Mutating a nanobody against a GyrI-like protein

The target is a GyrI-like small molecule binding domain-containing protein from a marine sediment metagenome.

Target sequence: MEKILIATVQHKHGTNFYAAKSLSGLTKQLAKYTRDWWDKECFDIQMPKSEIDQVDTYFINVDSESLELSGHIEIYD

Starting nanobody, numbered sequentially along the chain: QVQLQESGGGLVQPGGSLRLSCAASGDFPNVYSVGWYRQAPGHQRELVAVKLSAVLASYTESVKGRFTISRDNARKMVYLQMNSLKPEDTAVYYCNAREEDDDDDDDPGYQYWGQGTQVTVSS

Co-folded model of the target and the binder:
């Protein structure tokens, strides 16, 4: 009965996977990823305060990386 | 408070397109997310699409690549563009809006629902 969402971030070193029960939960993880790389990839852009804006700004401006989101996936034992 | 009303449903042939509209009233700019759900007779209501931002949107797998959710805050509108429609897309479609939740927990915020608009895809 449990459903999750998966996000993938493709970058020059490989692919990161994130999972959460909600899009809000994915956003928190993705925002942390964008903060970790902000100084290197978005050095000329002020980091927004909101995590939603952090994710939007990062992936809109960092052309060498891509974000993909799944639909809801059922989890089985 | 937010009130939602859907429109744009109807009868369409397989492979056709429809655009659903959802007119919002009240405090729409403060809603955290917008979404579309659908319910066929004898089935549970299922999520079709949810959108938080330009980059943060998710779709159920059966509609991914065919449906697009959008939001116009200035006009207080939510849209669902439905392309390449299939008979299995036949359902009542409901517009949904959710208020911002506390960022420190996973509890969903308050939800608002429209009354629904019927979409029928038939040969």
């Amino acid at each position: 009965m449990e459903k999750i969402l998966i996000a993938t971030v493709q970058h020059k070193h490989g692919t990161n996977f994130y999972a959460a029960k909600s899009l809000s939960g994915l956003t928190k993880q993705l925002a942390k990823y964008t903060r970790d790389w902000w100084d290197k990839e978005c050095f000329d852009i002020q980091m927004p305060k909101s995590e939603i804006d952090q994710v939007d700004t990062y992936f809109i401006n960092v052309d060498s990386e891509s974000l993909e989101l799944s639909g809801h996936i059922e989890i089985y034992d | 408070q937010v009130q939602l009303q859907e429109s744009g449903g109807g009868l369409v042939q397989p492979g056709g397109s429809l655009r659903l509209s959802c007119a919002a009233s009240g405090d729409f700019p403060n809603v955290y997310s917008v979404g579309w759900y659908r319910q066929a007779p004898g089935h549970q209501r299922e999520l079709v699409a949810v959108k938080l931002s330009a980059v943060l949107a998710s779709y159920t797998e059966s509609v991914k690549g065919r449906f697009t959710i959008s939001r116009d805050n200035a006009r207080k509108m939510v849209y669902l563009q439905m392309n390449s429609l299939k008979p299995e897309d036949t359902a009542v479609y409901y517009c949904n809006a959710r208020e911002e939740d506390d960022d420190d927990d996973d509890d969903p915020g308050y939800q608002y629902w429209g009354q629904g608009t019927q979409v029928t895809v038939s040969s």

Every structure here is predicted, and each verdict on binding is computed from the modelled interface rather than measured.

Mutant 1. What does A54R/V55N, in the binder's CDR2, do to the starting design?

Prediction: It is expected to reduce affinity, so the starting design remains the parent. Arg54 rests against target Ile60 but lacks the backbone hydrogen bond that Ala54 makes to target Asp56. Asn55 hydrogen-bonds to Asp56, yet gives up valine's contacts with target Val55 and Ile60. Losing that hydrophobic cover on the target helix is a plausible cost, though either mutation could be responsible.

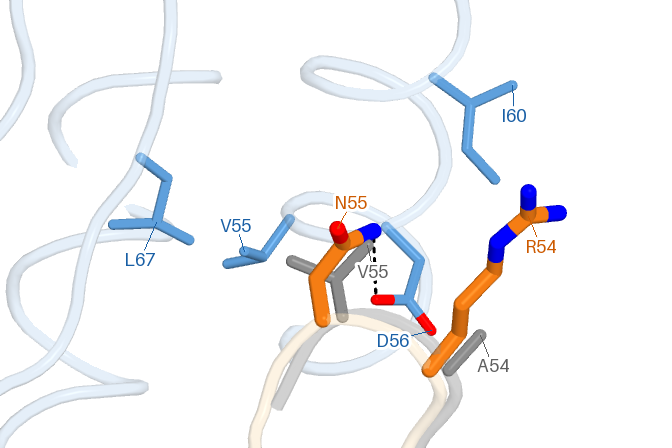
A54R/V55N near target Val55, Asp56, Ile60 and Leu67, with old side chains gray, new ones orange and target residues blue. Each close-up shows one of several predicted models, with close polar atoms joined by dashes; some don't hold up in repeat predictions, and the text doesn't count them.

Mutant 2. How does N30G, in CDR1, fare?

Prediction: It is predicted to be tolerated, with no real change, and is not carried forward. Neither asparagine nor glycine keeps up any contact with the target, which probably explains why the side chain is dispensable.

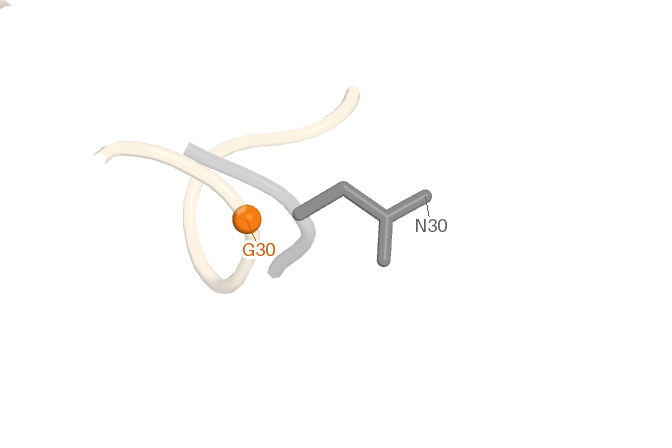
N30G, with no target residue near enough to be shown.

Mutant 3. What happens when CDR2 receives A54N/L56S?

Prediction: The result is a large predicted loss. In the parent, Ala54 bonds through its backbone to target Asp56, and Leu56 nestles among the target's helical residues Thr27, Ile52 and Val55. The mutant cannot be placed reliably, so its contacts are unknown. Small, polar serine seems a poor substitute in this mostly nonpolar site, although Asn54 may contribute.

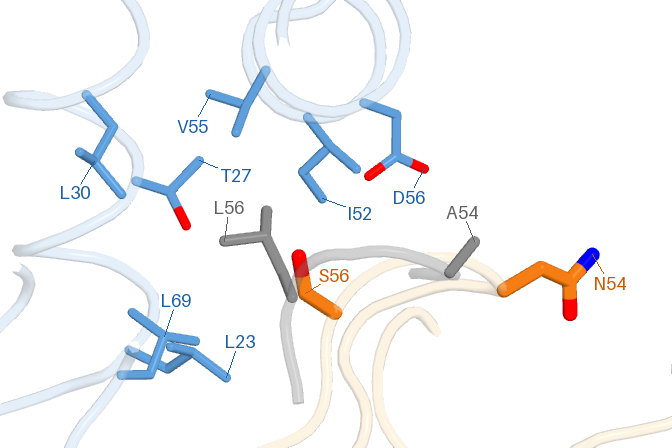
A54N/L56S laid onto the parent's pose, near target Thr27, Ile52, Val55 and Asp56.

Mutant 4. What is the effect of Y32L/V55W, spanning CDR1 and CDR2?

Prediction: This pair is predicted to be severely damaging. The parent's Tyr32 leans on target Ile52, while its Val55 fits against target Val55, Asp56 and Ile60. No dependable binding mode emerges for the mutant. Tryptophan may be too bulky for the valine's place, but its effect cannot be separated from removal of the tyrosine ring.

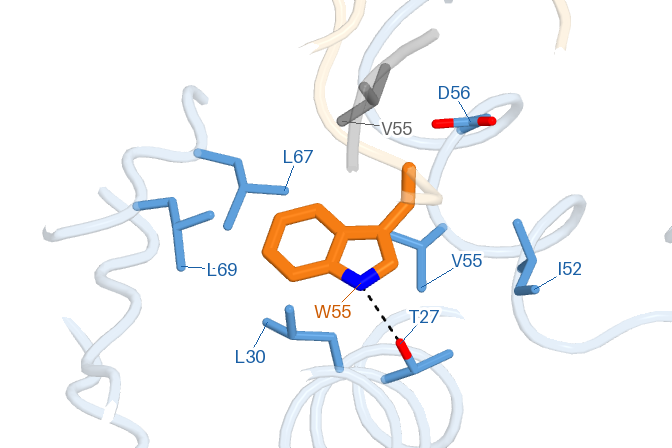
V55W among target residues including Ile52, Val55, Asp56 and Leu67.

Mutant 5. How does the binder respond to L56Y/A57S in CDR2?

Prediction: It is predicted to bind far more weakly. Leu56 in the parent lies against target Thr27, Ile52 and Val55, whereas Ala57 only grazes target Leu23 and Leu69. The mutant's position on the target is uncertain. Since position 56 is the more engaged, crowding by the tyrosine ring is a reasonable but unproven explanation.

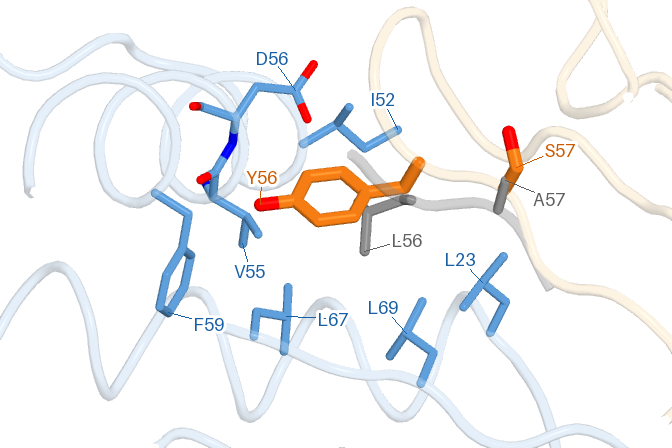
L56Y/A57S superimposed on the parent's pose, near target Leu23, Ile52, Val55 and Leu69.

Mutant 6. What does A54H do on its own?

Prediction: Affinity is expected to stay about level, and the parent is retained. His54 keeps the backbone hydrogen bond to target Asp56 and reaches target Ile60, but binder Val55 loses its own contact with Ile60. One contact appears to replace another, and the backbone bond does not require alanine.

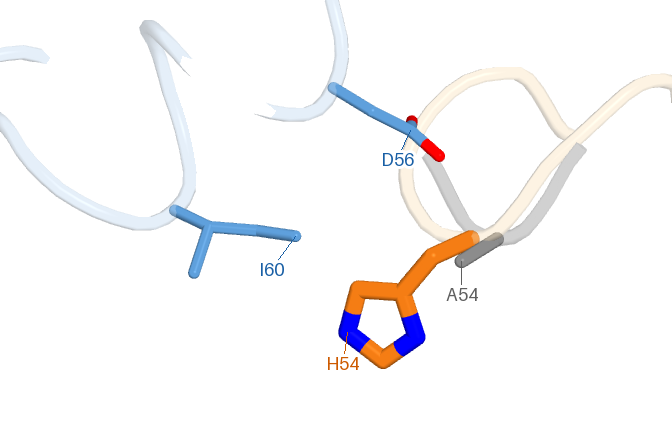
A54H beside target Asp56 and Ile60.

Mutant 7. What comes of L56I, which exchanges leucine for its isomer?

Prediction: The mutant is predicted to bind more tightly and becomes the parent. Ile56 meets the same target residues as Leu56, namely Thr27, Ile52 and Val55, so the contacts alone do not explain the gain. Isoleucine branches closer to the backbone, which may improve the fit or steady the loop while preserving size and hydrophobicity.

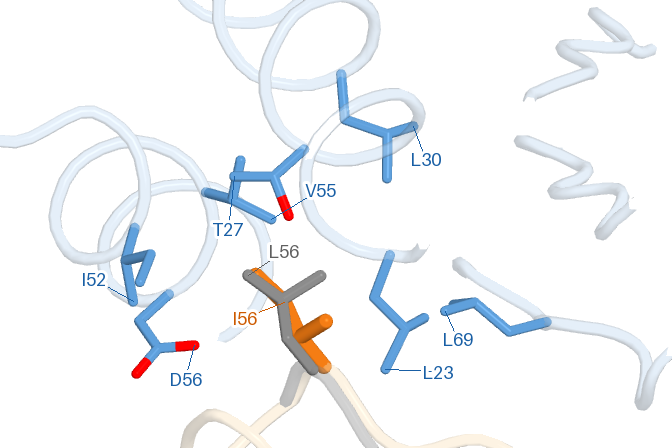
L56I with surrounding target residues, including Thr27, Ile52 and Val55.

Mutant 8. How does Y32N/I56W compare with this parent?

Prediction: It is expected to reduce affinity sharply. Tyr32 only brushes target Ser24 and Ile52 in the parent, while Ile56 is seated against target Thr27, Ile52 and Val55. The modelled complex is too uncertain to reveal new contacts. As with tyrosine at position 56, an oversized ring is a likely culprit, although neither aromatic mutation is tested alone.

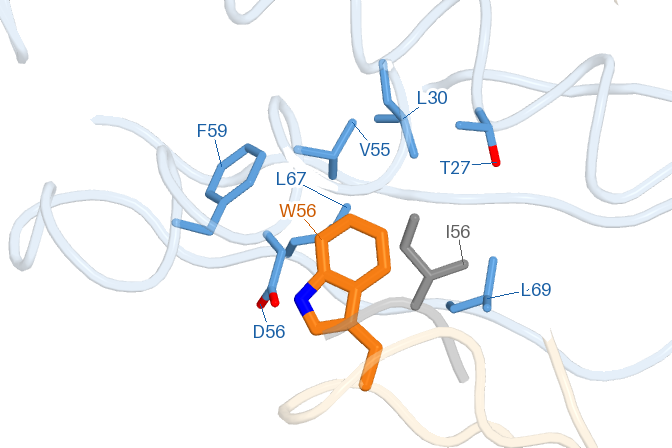
I56W near target Thr27, Leu30, Val55 and Phe59.

Mutant 9. What follows from S53E/Y59L in CDR2?

Prediction: A large predicted loss follows. The parent's Ser53 hydrogen-bonds to target Asp56, and its Tyr59 lightly touches the target loop at Ser70 and Gly71. The mutant has no trustworthy placement. Glutamate replaces a hydrogen-bond donor with a negative charge that could repel Asp56, though the loss of tyrosine may also matter.

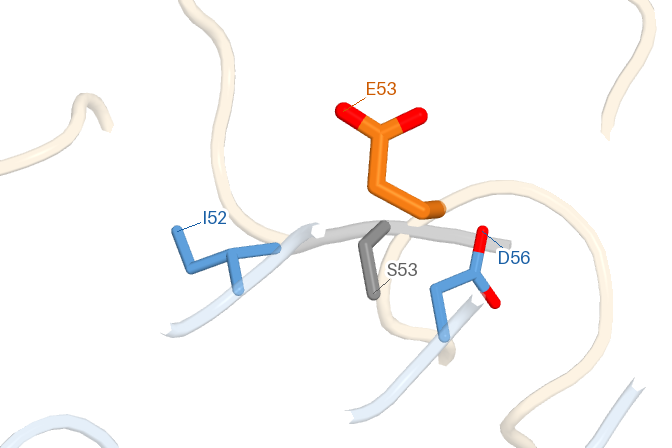
S53E beside target Ile52 and Asp56.

Mutant 10. And what of S53G/Y59R at the same positions?

Prediction: This mutant, too, is predicted to bind much more weakly. Its orientation is unresolved, but glycine has no hydroxyl to offer target Asp56 and may loosen the loop. Arginine meanwhile puts a charge where Tyr59 skims target Ser70 and Gly71. Together with the previous mutant, this suggests that Ser53, Tyr59 or both are important.

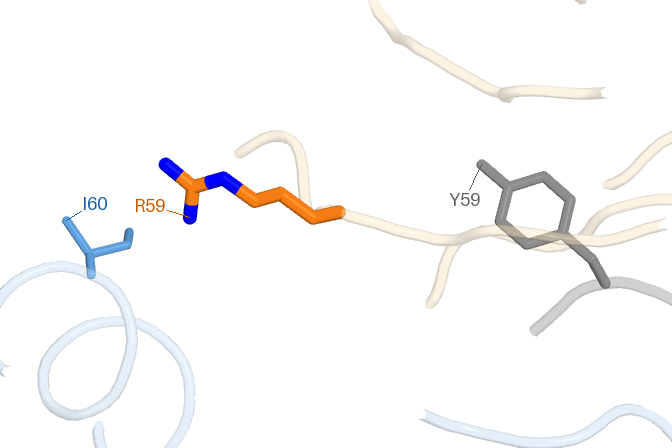
Y59R laid onto the parent's pose, with target Ile60.

Mutant 11. What difference does S58Q make in CDR2?

Prediction: It is predicted to be tolerated without benefit, so it is not kept. Ser58 hydrogen-bonds to the backbone of target Ser70, whereas the longer Gln58 bonds to target His72 and lies against target Leu5 and Leu23. Binder Glu61 gains a hydrogen bond to the backbone of target Gly71, while binder Val55 loses contact with target Val55. These exchanges seem to cancel.

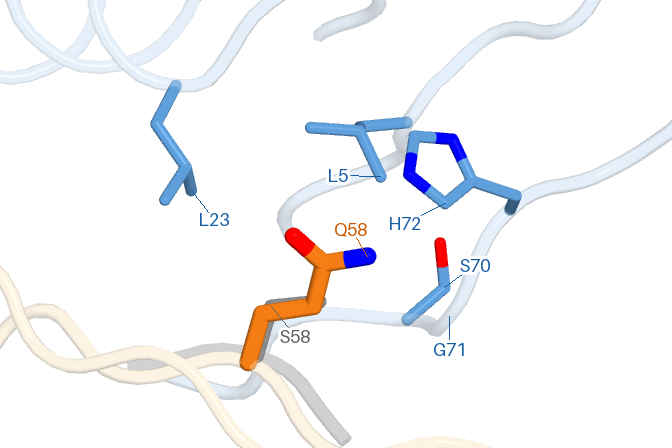
S58Q with target Leu5, Leu23, Ser70, Gly71 and His72.

Mutant 12. How does the CDR2 pair L52F/S58A perform?

Prediction: It is predicted to be highly damaging. In the parent, Leu52 rests on target Leu23 and Ser58 bonds to the backbone of target Ser70. No reliable arrangement is found for the mutant. Phenylalanine may crowd the surface around Leu23, while alanine removes a hydrogen bond and offers little nonpolar surface in return.

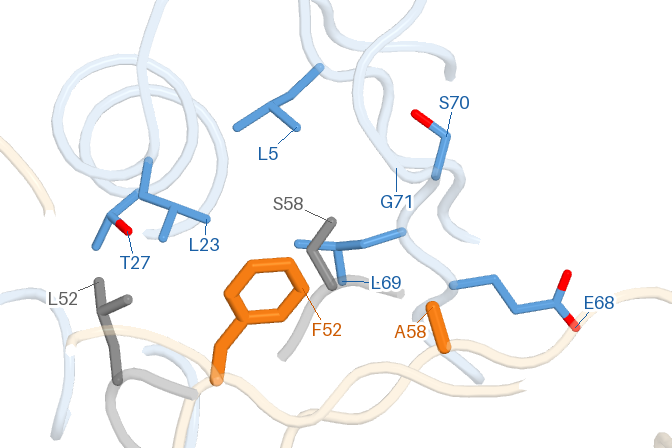
L52F/S58A near target Leu5, Leu23, Thr27 and Ser70.

Mutant 13. What is the outcome of A54K/S58V?

Prediction: The pair is expected to enhance affinity, and both mutations pass into the parent. Lys54 preserves the backbone bond to target Asp56 and adds contact with target Ile60. Val58 trades serine's hydrogen bond for packing against target Leu5, Leu23 and Leu69. Elsewhere, binder Ile56 exchanges target Thr27 and Ile52 for Leu69, and framework Lys64 loses a salt bridge to target Glu68. Matching valine to a leucine cluster plausibly outweighs these losses, but Lys54 may share the credit.

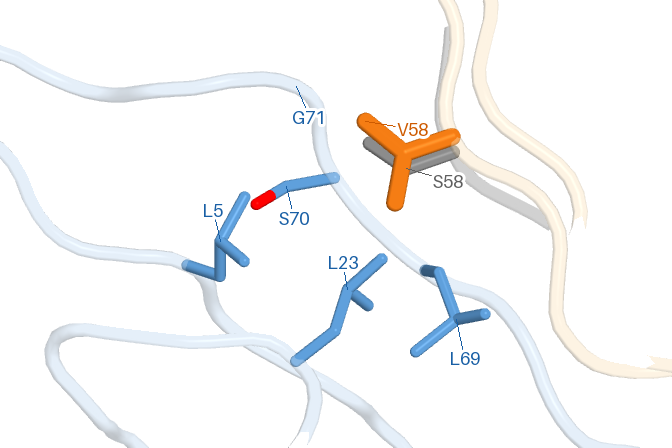
S58V with target Leu5, Leu23, Leu69, Ser70 and Gly71.

Mutant 14. Where does K54R/A57W leave the design?

Prediction: It brings a predicted loss. Arg54 repeats lysine's contacts with target Asp56 and Ile60, and Trp57, like alanine, hardly reaches target Leu69. The differences lie elsewhere: binder Ile56 loses target Leu69, Val58 loses target Leu23, and Lys64 loses its hydrogen bond to the Leu69 backbone. Binder Tyr32, Val55 and Ile56 gain target Ser24, Leu67 and Thr27, respectively. The added bulk may shift the binder into a less favorable fit.

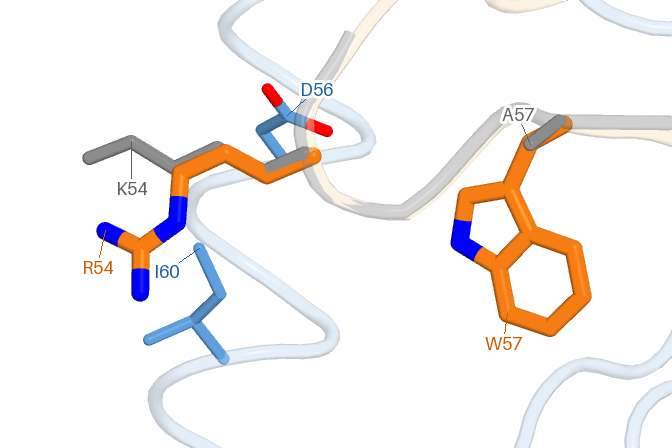
K54R/A57W with target Asp56 and Ile60.

Mutant 15. Does L52V alter binding?

Prediction: The mutant is predicted to bind about as tightly as the parent, which stays in place. Val52 maintains leucine's contact with target Leu23 and adds target Ile52, while binder Ile56 regains target Thr27. A smaller aliphatic residue appears sufficient here, and the extra contacts bring no clear advantage.

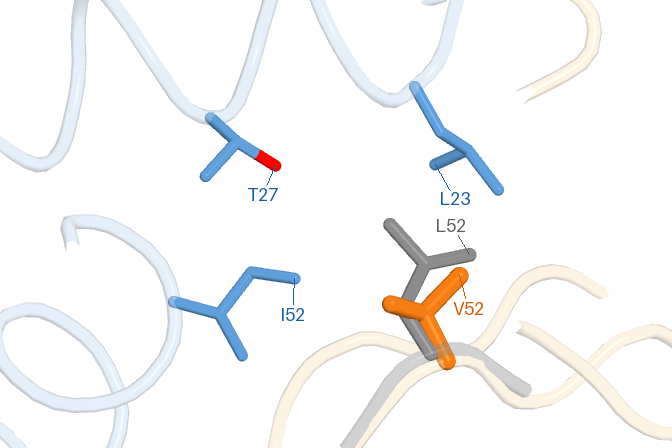
L52V near target Leu23, Thr27 and Ile52.

Mutant 16. What does V50K/A57G do in CDR2?

Prediction: It is predicted to be damaging. Lys50 presses against target Leu23, which Val50 only grazes, and Gly57 makes glancing contact with target Leu23 as well as Leu69. Binder Ile56 swaps target Leu69 for Thr27. A charge beside a hydrophobic leucine could be costly despite the closer contact, and glycine may make the backbone too flexible.

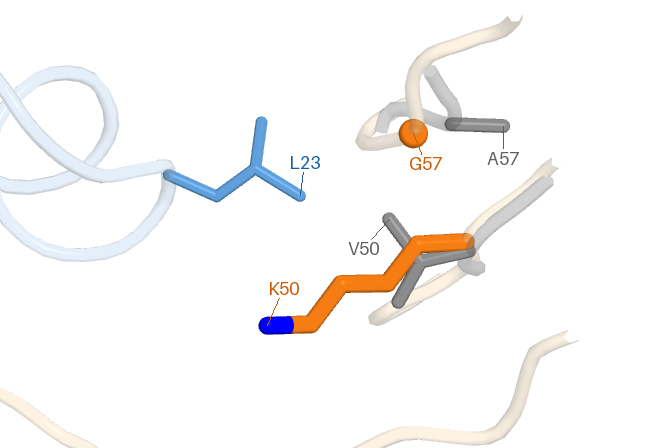
V50K/A57G with target Leu23.

Mutant 17. How does A57I/G109A, spanning CDR2 and CDR3, turn out?

Prediction: It gives a predicted gain, and both mutations are kept. Local contacts do not explain why: Ile57, like alanine, only skims target Leu69, and position 109 has no lasting target contact before or after. Elsewhere, CDR3 Asp103 gains a hydrogen bond to target Ser22, binder Ile56 trades target Leu69 for Thr27, and binder Tyr32 loses target Ile52. Both new residues restrict the backbone more than the old ones, so either might act by shaping its loop.

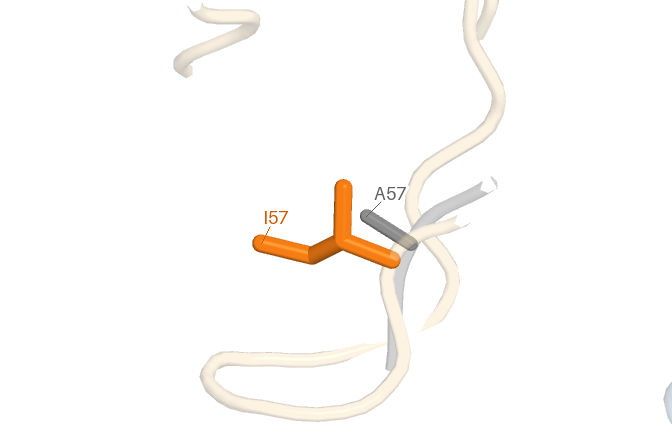
A57I, with no target residue within drawing range.

The best design overall is mutant 17, which carries A54K/L56I/A57I/S58V/G109A. It is predicted to bind far more tightly than the starting nanobody, and its interface is modelled with confidence.

Final sequence: QVQLQESGGGLVQPGGSLRLSCAASGDFPNVYSVGWYRQAPGHQRELVAVKLSKVIIVYTESVKGRFTISRDNARKMVYLQMNSLKPEDTAVYYCNAREEDDDDDDDPAYQYWGQGTQVTVSS

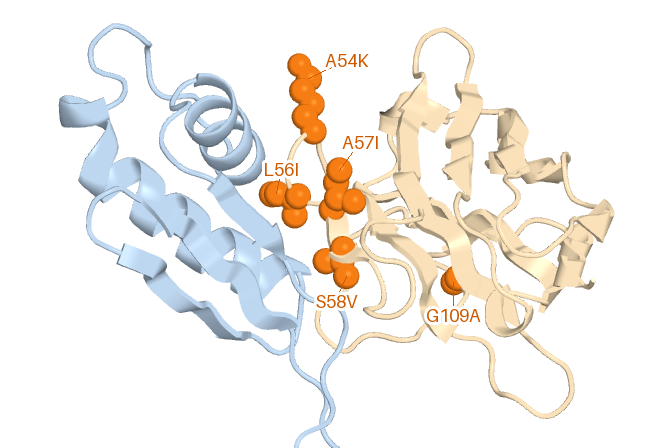
The whole final complex, with the target pale blue, the binder pale orange and side chains that differ from the start as orange spheres.

What does this target want from a binder?

The predictions favor an interface carried by CDR2, with a polar anchor surrounded by compact hydrophobic side chains. The anchor is target Asp56, which hydrogen-bonds to binder Ser53 and the backbones of positions 54 and 55. Position 54 accepts alanine, histidine or lysine, the longer two reaching target Ile60.

Aliphatic residues are favored around this anchor. Binder Val55 covers target Val55, Ile60 and Leu67, and Val58 meets target Leu5, Leu23 and Leu69. Val50 and either leucine or valine at 52 also lie against Leu23. Ile56, facing target Thr27, Ile52 and Val55, provides the only predicted gain traced to a single mutation. Lys54 with Val58, and Ile57 with Ala109, are supported only as pairs.

Hydrogen bonds complete the final model. The binder's Tyr59 backbone and Lys64 engage the target backbone at Gly71 and Leu69, respectively. In CDR3, Asp101 bonds to target Ser24, and Asp103 to target Ser22 and Ser24.

The predictions argue against aromatic bulk at binder positions 52, 55, 56 and 57, polar or charged residues at 50, 55 and 56, and replacing Ser53 and Tyr59 together, though all these warnings come from double mutants. Added contacts alone do not ensure a predicted gain, and the models favor modestly sized, branched side chains that suit the target's nonpolar patches while leaving the bonds to Asp56 intact.